The target was a DUF2513 domain-containing protein from Clostridia.

Target sequence: MNVNEKIISTKTELLETIKQGVNILDYIKDERDIDFVTNAIVIEKNDEDSYYEETAEIVFKSILYYVLFTDGETKTLNRCKEIAKYGINGIDGINKIRDLVANEERANILFKPVEIASEATAKAVFEKLNERLSKI

Starting nanobody, numbered sequentially along the chain: DVQLVESGGGLVQPGGSLRLSCAASESIIRFYSLAWYRQGPGEQRELVAVISRDGTTTYADSVKGRFTISRDNAKNMVYLLMSNLRPEDTAVYYCNRRDGEPWGQGTQVTVSS

In silico complex, binder last:
């Protein structure tokens, strides 16, 4: 991922760039950059949470596609965090996210795993996601 | 609805081989790491092998070098090739996402002379 002519290729480098106040969404150029950002933020080396962690990454990717490719949206990481917080408030919050992502094709496809999960499972996924987003 | 269907189990002699198959929906195969688990009589279900979304594989120490996990995205299948089977490999084998639900029925593998 290229940020101001510097190649950012590790989680540590990405997190430092975010802490410096850079809007990293401005520098996303392709799907590889999206995959790098979502993996670096959400995935930790603890394999014990693989399902919840992978679903949390997929949901974050859904939100990121929505924010990046929807006209009129605020293209910031803080906007992504705001949307992710809707999901910890039960089915009404999860439905609000679903309605937002429905009109962006890739975001809609990526939201499917949490949409078909039980409410309790979906809430646990969003709790994982929001825990990871709170660190940035 | 998510469906996971295991097959290919059977009775085999020590030293023998079997290939287990797991059919899953495209959404499972495309978006998740997948794993084989096993549960022997009176035991807890244990992780046997993992194939990550990027194709990286990992194995429990007890099966390393004898078992191979693989994935065929075109057929929506995951496989476990088991070689040099031992009586202690006797178990019901399950495939799933890591810590996902629901579980399938499993497929019985019995290794006995």
């Amino acid at each position: 991922m290229n940020v101001n002519e510097k190649i950012i290729s590790t989680k540590t480098e990405l997190l430092e760039t975010i802490k410096q106040g850079v809007n990293i969404l401005d520098y996303i150029k392709d799907e590889r950059d999206i995959d790098f950002v979502t993996n670096a933020i959400v995935i930790e080396k603890n394999d014990e949470d693989s399902y919840y962690e992978e679903t949390a990454e997929i949901v974050f990717k859904s939100i990121l596609y929505y924010v990046l490719f929807t006209d009129g949206e605020t293209k910031t990481l803080n906007r992504c965090k705001e949307i992710a917080k809707y999901g910890i408030n039960g089915i009404d919050g999860i439905n609000k996210i679903r309605d937002l992502v429905a009109n962006e094709e890739r975001a809609n496809i990526l939201f499917k795993p949490v949409e078909i999960a039980s409410e309790a499972t979906a809430k646990a996924v969003f709790e994982k996601l929001n825990e990871r987003l709170s660190k940035i | 609805d998510v469906q996971l269907v295991e097959s290919g189990g059977g009775l085999v002699q020590p030293g023998g081989s079997l290939r287990l198959s797991c059919a899953a929906s495209e959404s499972i195969i495309r978006f998740y790491s997948l794993a084989w688990y096993r549960q022997g009589p009176g035991e807890q279900r244990e992780l046997v092998a993992v194939i990550s979304r990027d194709g990286t594989t990992t194995y429990a120490d007890s099966v390393k070098g004898r078992f191979t996990i693989s994935r065929d995205n075109a057929k929506n299948m995951v496989y476990l090739l088991m070689s040099n089977l031992r009586p202690e490999d006797t178990a019901v084998y399950y495939c799933n996402r890591r810590d996902g639900e629901p579980w399938g029925q499993g497929t019985q593998v019995t290794v006995s002379s």

All structures and binding outcomes here were predicted by computation, not measured.

## Trial 1: Y32→I

Y32→I, in CDR1, was predicted to weaken binding. The tyrosine had rested against target Y51, E54, T55, I58 and P113 and hydrogen-bonded to T55. The variant could not be placed reliably, perhaps because isoleucine offers neither a broad ring nor a hydroxyl.

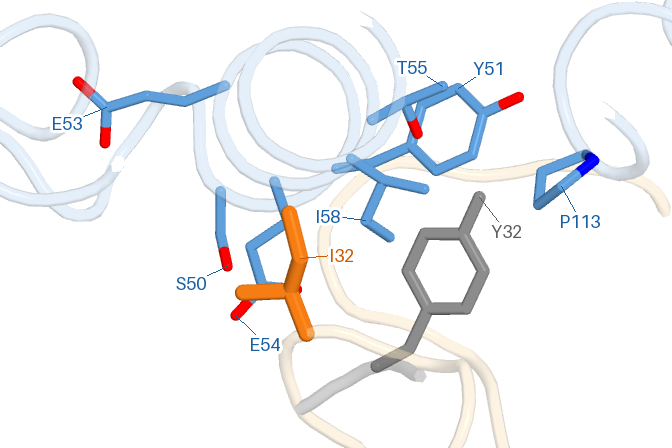
Y32→I overlaid on the incumbent's pose near target Y51, E54, T55, I58 and P113, with the old side chain gray, the new orange and target residues blue. In every panel, a dashed line is a polar contact in that particular model; the text goes by what most predictions agree on, which may be fewer bonds.

## Trial 2: Y32→H

Weaker binding was also predicted for Y32→H, whose pose was uncertain. Histidine kept a polar aromatic ring but may have been too short to reproduce tyrosine's packing and its bond to target T55.

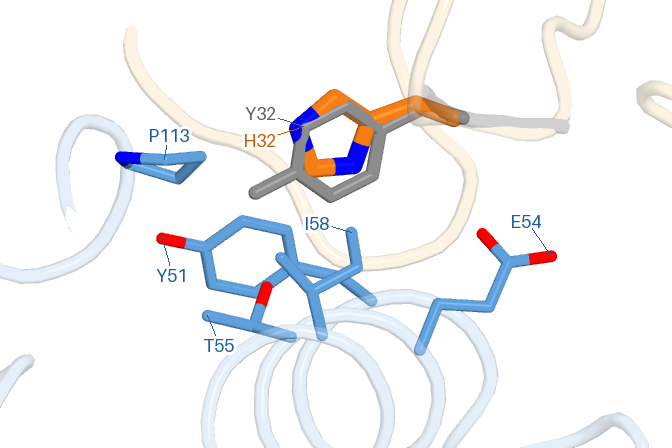
Y32→H overlaid on the incumbent's pose among target Y51, E54, T55, I58 and P113.

## Trial 3: Y32→R + D99→N

Together, Y32→R + D99→N were predicted to weaken binding, and no dependable pose emerged. In CDR3, D99 had only grazed target E48 and Y51. Trading the well-packed tyrosine for a flexible cation seemed the likelier cause, though neither substitution was isolated.

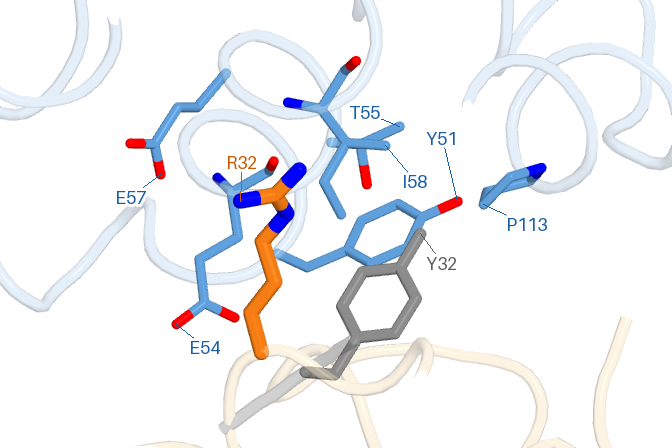
Y32→R overlaid on the incumbent's pose near target Y51, E54, T55 and E57.

## Trial 4: R53→K

The CDR2 substitution R53→K was predicted to weaken binding. Arginine had formed salt bridges with target E54 and E57, whereas lysine's placement was uncertain. Charge alone appeared insufficient, possibly because a single amine spans neighboring carboxylates less readily than a guanidinium group.

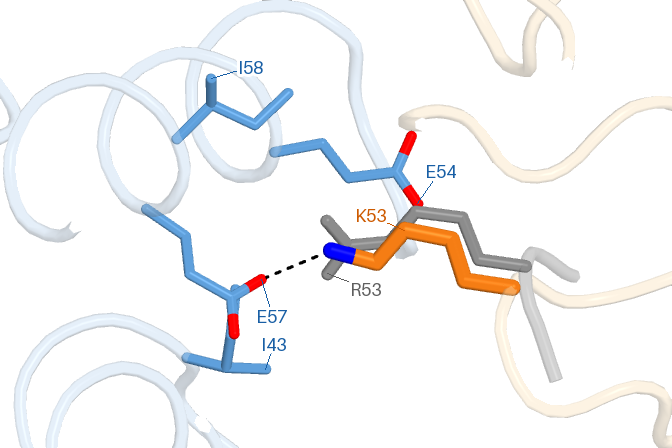
R53→K with target I43, E54, E57 and I58.

## Trial 5: S33→N + G100→R

For S33→N + G100→R, the prediction was weaker binding. In CDR1, S33 had held target E54 through backbone and side-chain hydrogen bonds, while G100 in CDR3 had brushed target Y51. Either larger residue could have crowded the site, but the unreliable pose left this open.

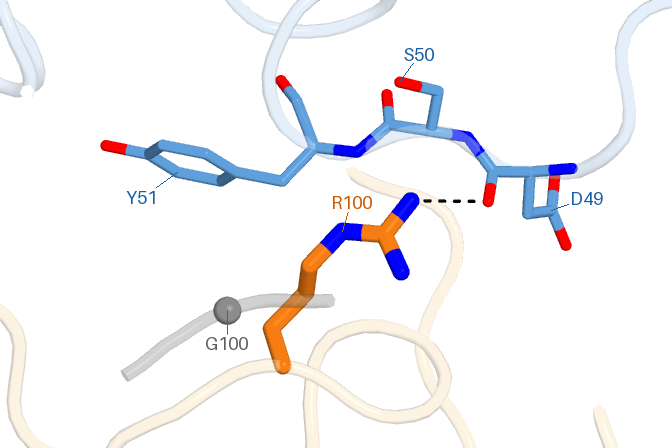
G100→R beside target D49, S50 and Y51.

## Trial 6: R97→Q

R97→Q, in CDR3, was predicted to weaken binding. Arginine had lain against target Y51, and the variant found no convincing pose. Shorter, neutral glutamine may have been a poorer partner for that aromatic ring than a long, flat-tipped cation.

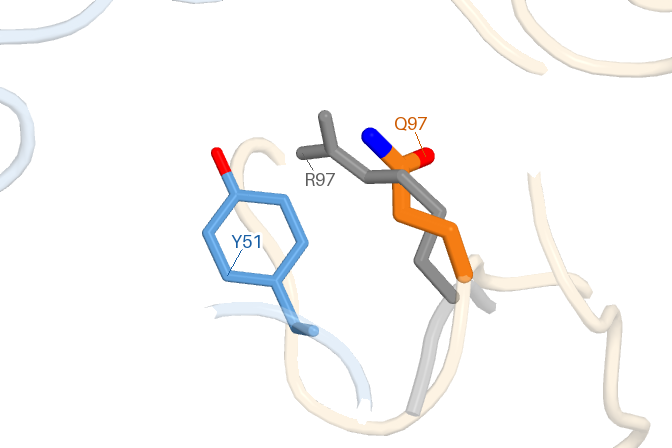
R97→Q beside target Y51.

## Trial 7: R97→F + R98→L

Predicted binding weakened with R97→F + R98→L. Binder R97 had leaned on target Y51, while R98 had contacted target S50 and shared a backbone hydrogen bond with Y51. The new contacts were unresolved, but removing positive charges near the target's acidic D47–D49 loop was plausibly unfavorable.

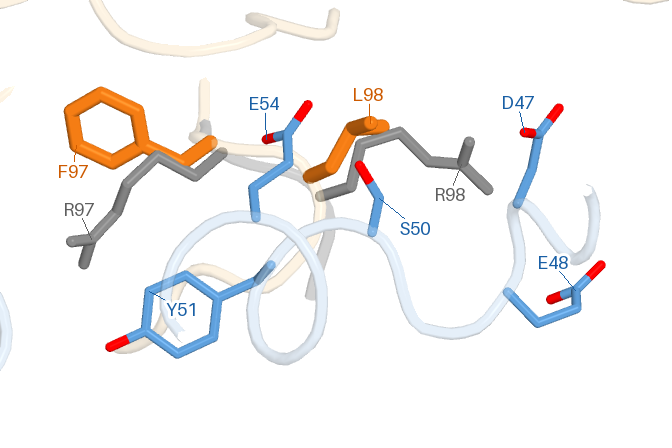
R97→F + R98→L overlaid on the incumbent's pose near target D47, E48, S50 and Y51.

## Trial 8: R53→Y + G100→M

The pair R53→Y + G100→M was predicted to weaken binding and gave no trustworthy pose. Tyrosine could not replace arginine's salt bridges to target E54 and E57, and methionine added bulk where glycine had skimmed target Y51. Either might have been responsible.

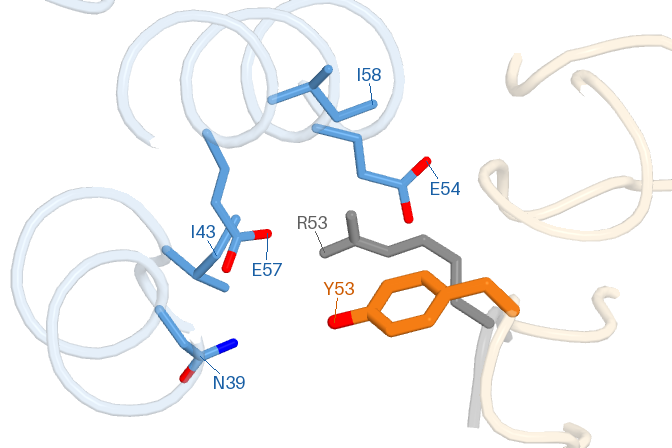
R53→Y overlaid on the incumbent's pose near target N39, I43, E54 and E57.

## Trial 9: R98→K + D99→G

R98→K + D99→G was predicted to strengthen binding, and this variant replaced the starting design as the incumbent. K98 kept the backbone pairing with target Y51 and made a backbone hydrogen bond to target S50, where arginine had simply packed. G99 only lightly touched target D49 and Y51. Removing an aspartate may have eased repulsion from the acidic loop or let CDR3 settle closer, although the two contributions were not separated.

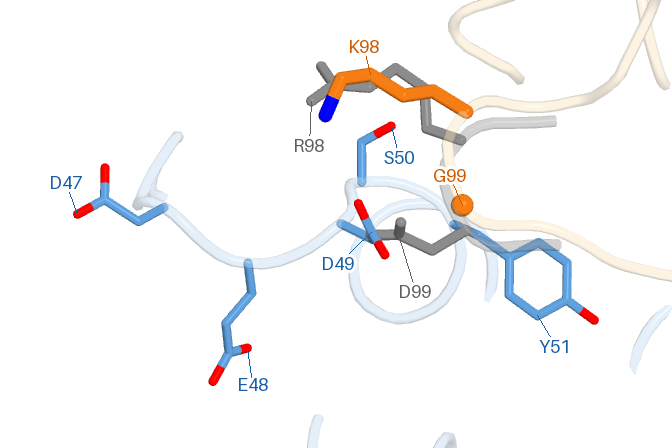
R98→K + D99→G along target D47, E48, D49, S50 and Y51.

## Trial 10: F31→Y + Y32→V

Binding was predicted to weaken greatly with F31→Y + Y32→V, and the pose became uncertain. The first substitution added a hydroxyl to a ring that had met hydrophobic target I58 and L110. The second removed the ring lying against the target helix and its hydrogen bond to T55. Earlier trials made position 32 suspect without clearing position 31.

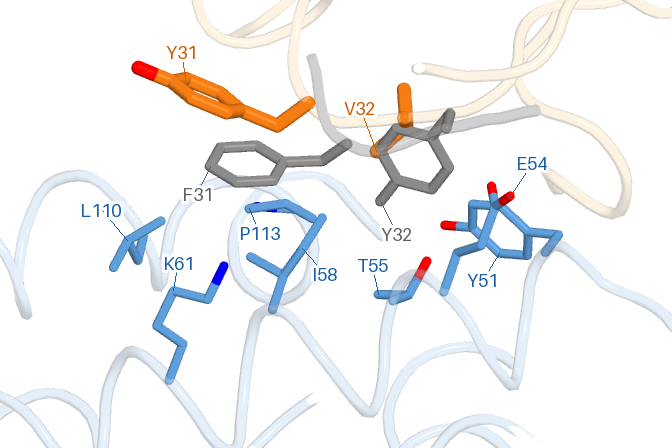
F31→Y + Y32→V with target Y51, T55, I58, L110 and P113.

## Trial 11: R97→Y

R97→Y was predicted to weaken binding sharply. Arginine's packing against target Y51 gave way to an unresolved arrangement. Since glutamine had also fared poorly, reach or positive charge seemed more useful here than a neutral ring.

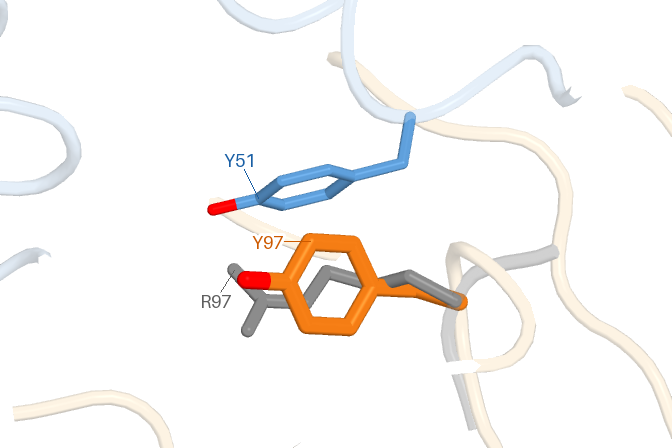
R97→Y overlaid on the incumbent's pose beside target Y51.

## Trial 12: R30→P

In CDR1, R30→P was predicted to strengthen binding and was carried forward. Arginine's salt bridges to target E31 and D35 disappeared, and proline made no lasting contact. Elsewhere, binder framework residue D1 gained a backbone hydrogen bond with target I116. Proline's restricted backbone may have shaped the loop in a way that outweighed the lost charge pairs.

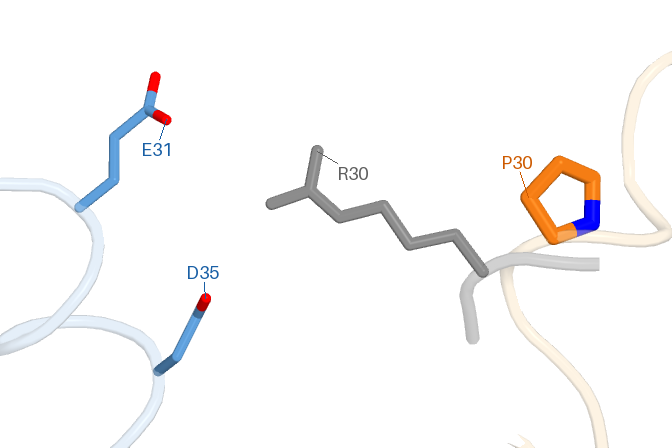
R30→P with target E31 and D35.

## Trial 13: I29→L

Stronger binding was predicted for I29→L, which joined the incumbent. Neither side chain consistently touched the target. However, binder I28 and F31 gained packing against target P113, while binder V2 lost contact with target I116. Moving the side-chain branch probably acted indirectly, by repositioning CDR1.

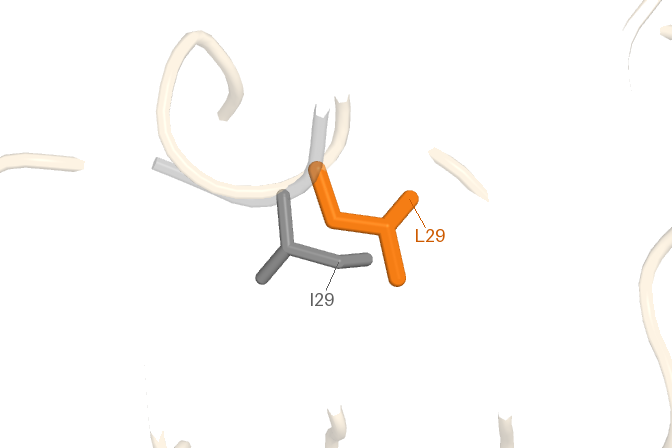
I29→L, with no target residue near enough to be drawn.

## Trial 14: G100→A

G100→A was predicted to weaken binding substantially. Alanine packed against target Y51, which glycine had scarcely reached, but binder E26 lost target I116, and binder I28 and Y32 lost target P113. The added methyl may have shifted the nanobody, gaining a local contact at the expense of CDR1.

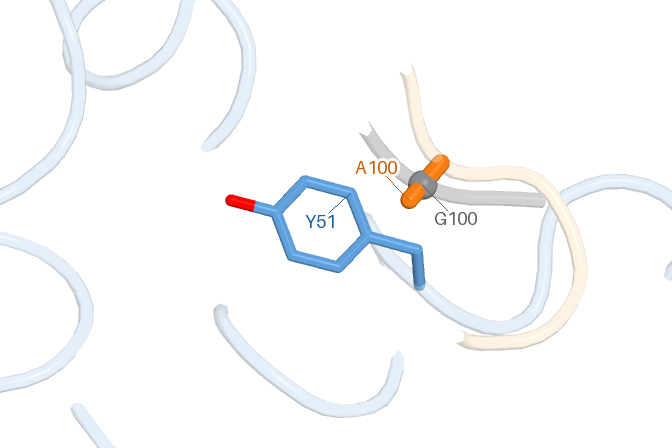
G100→A beside target Y51.

## Trial 15: F31→L + L34→M

The CDR1 pair F31→L + L34→M was predicted to strengthen binding, and both were kept. L31 retained target I58 but gave up L110 and P113, and position 34 had no persistent target contact before or after. Binder K98 also lost a hydrogen bond to the backbone of target D47. These contacts did not explain the gain, and neither substitution could be credited alone.

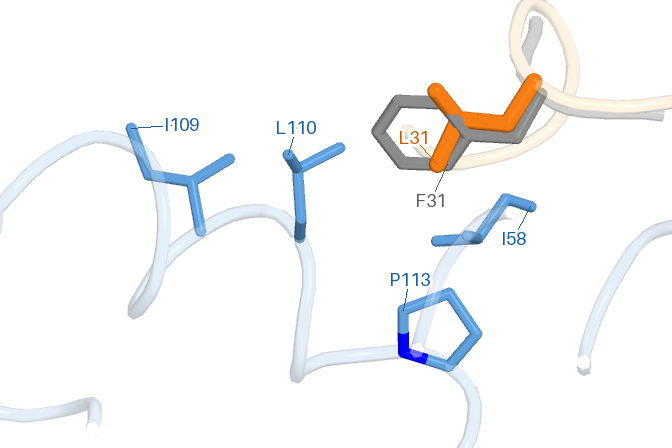
F31→L with target I58, I109, L110 and P113.

## Trial 16: G99→P

With G99→P, binding was predicted to weaken markedly. Glycine's faint contacts with target D49 and Y51 vanished, and neighboring binder K98 lost its hydrogen bonds to the backbone of target E48, S50 and Y51. Proline probably prevented the CDR3 conformation that aligned those bonds.

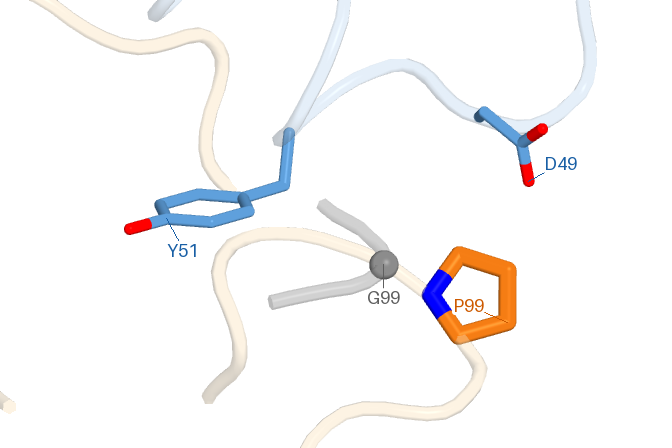
G99→P beside target D49 and Y51.

## The final design

The best design was the incumbent from trial 15, carrying I29→L + R30→P + F31→L + L34→M + R98→K + D99→G. Its interface was modeled with confidence, and it was predicted to bind far more strongly than the starting nanobody.

Final sequence: DVQLVESGGGLVQPGGSLRLSCAASESILPLYSMAWYRQGPGEQRELVAVISRDGTTTYADSVKGRFTISRDNAKNMVYLLMSNLRPEDTAVYYCNRKGGEPWGQGTQVTVSS

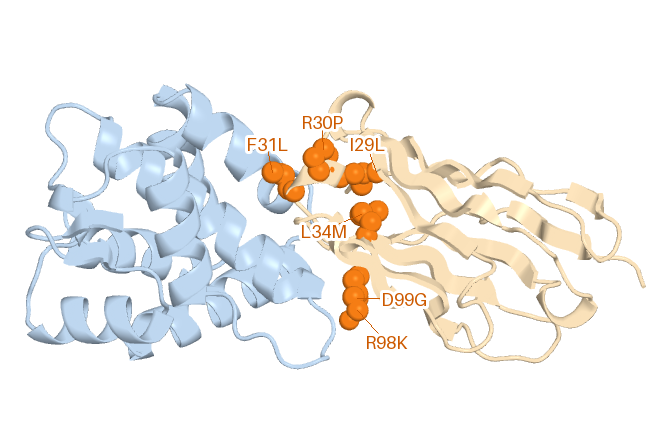
The whole final complex, with the target pale blue, the binder pale orange and side chains that differ from the start as orange spheres.

## What the predictions favored

Against the target's Y51–I58 helical stretch, the predictions favored binder Y32 for its ring and hydroxyl, R53 opposite target E54 and E57, and R97 against target Y51. Small, polar S33 bonded to target E54 and hydrophobic L31 met target I58, though neither position was varied alone. Binder D1, E26 and I28 extended the interface over target P113, I116 and A117.

At the target's acidic loop, the favored pairing was binder K98 with a flexible G99. In the final model, the lysine formed a salt bridge with target D49 and hydrogen bonds to the backbone of target E48, S50 and Y51. In CDR1, L29 and P30 were preferred without sustained contacts of their own, presumably for loop shape.

The predictions argued against replacing binder Y32, R53 or R97, even with the similar residues tried, and against proline at position 99 or added bulk at G100.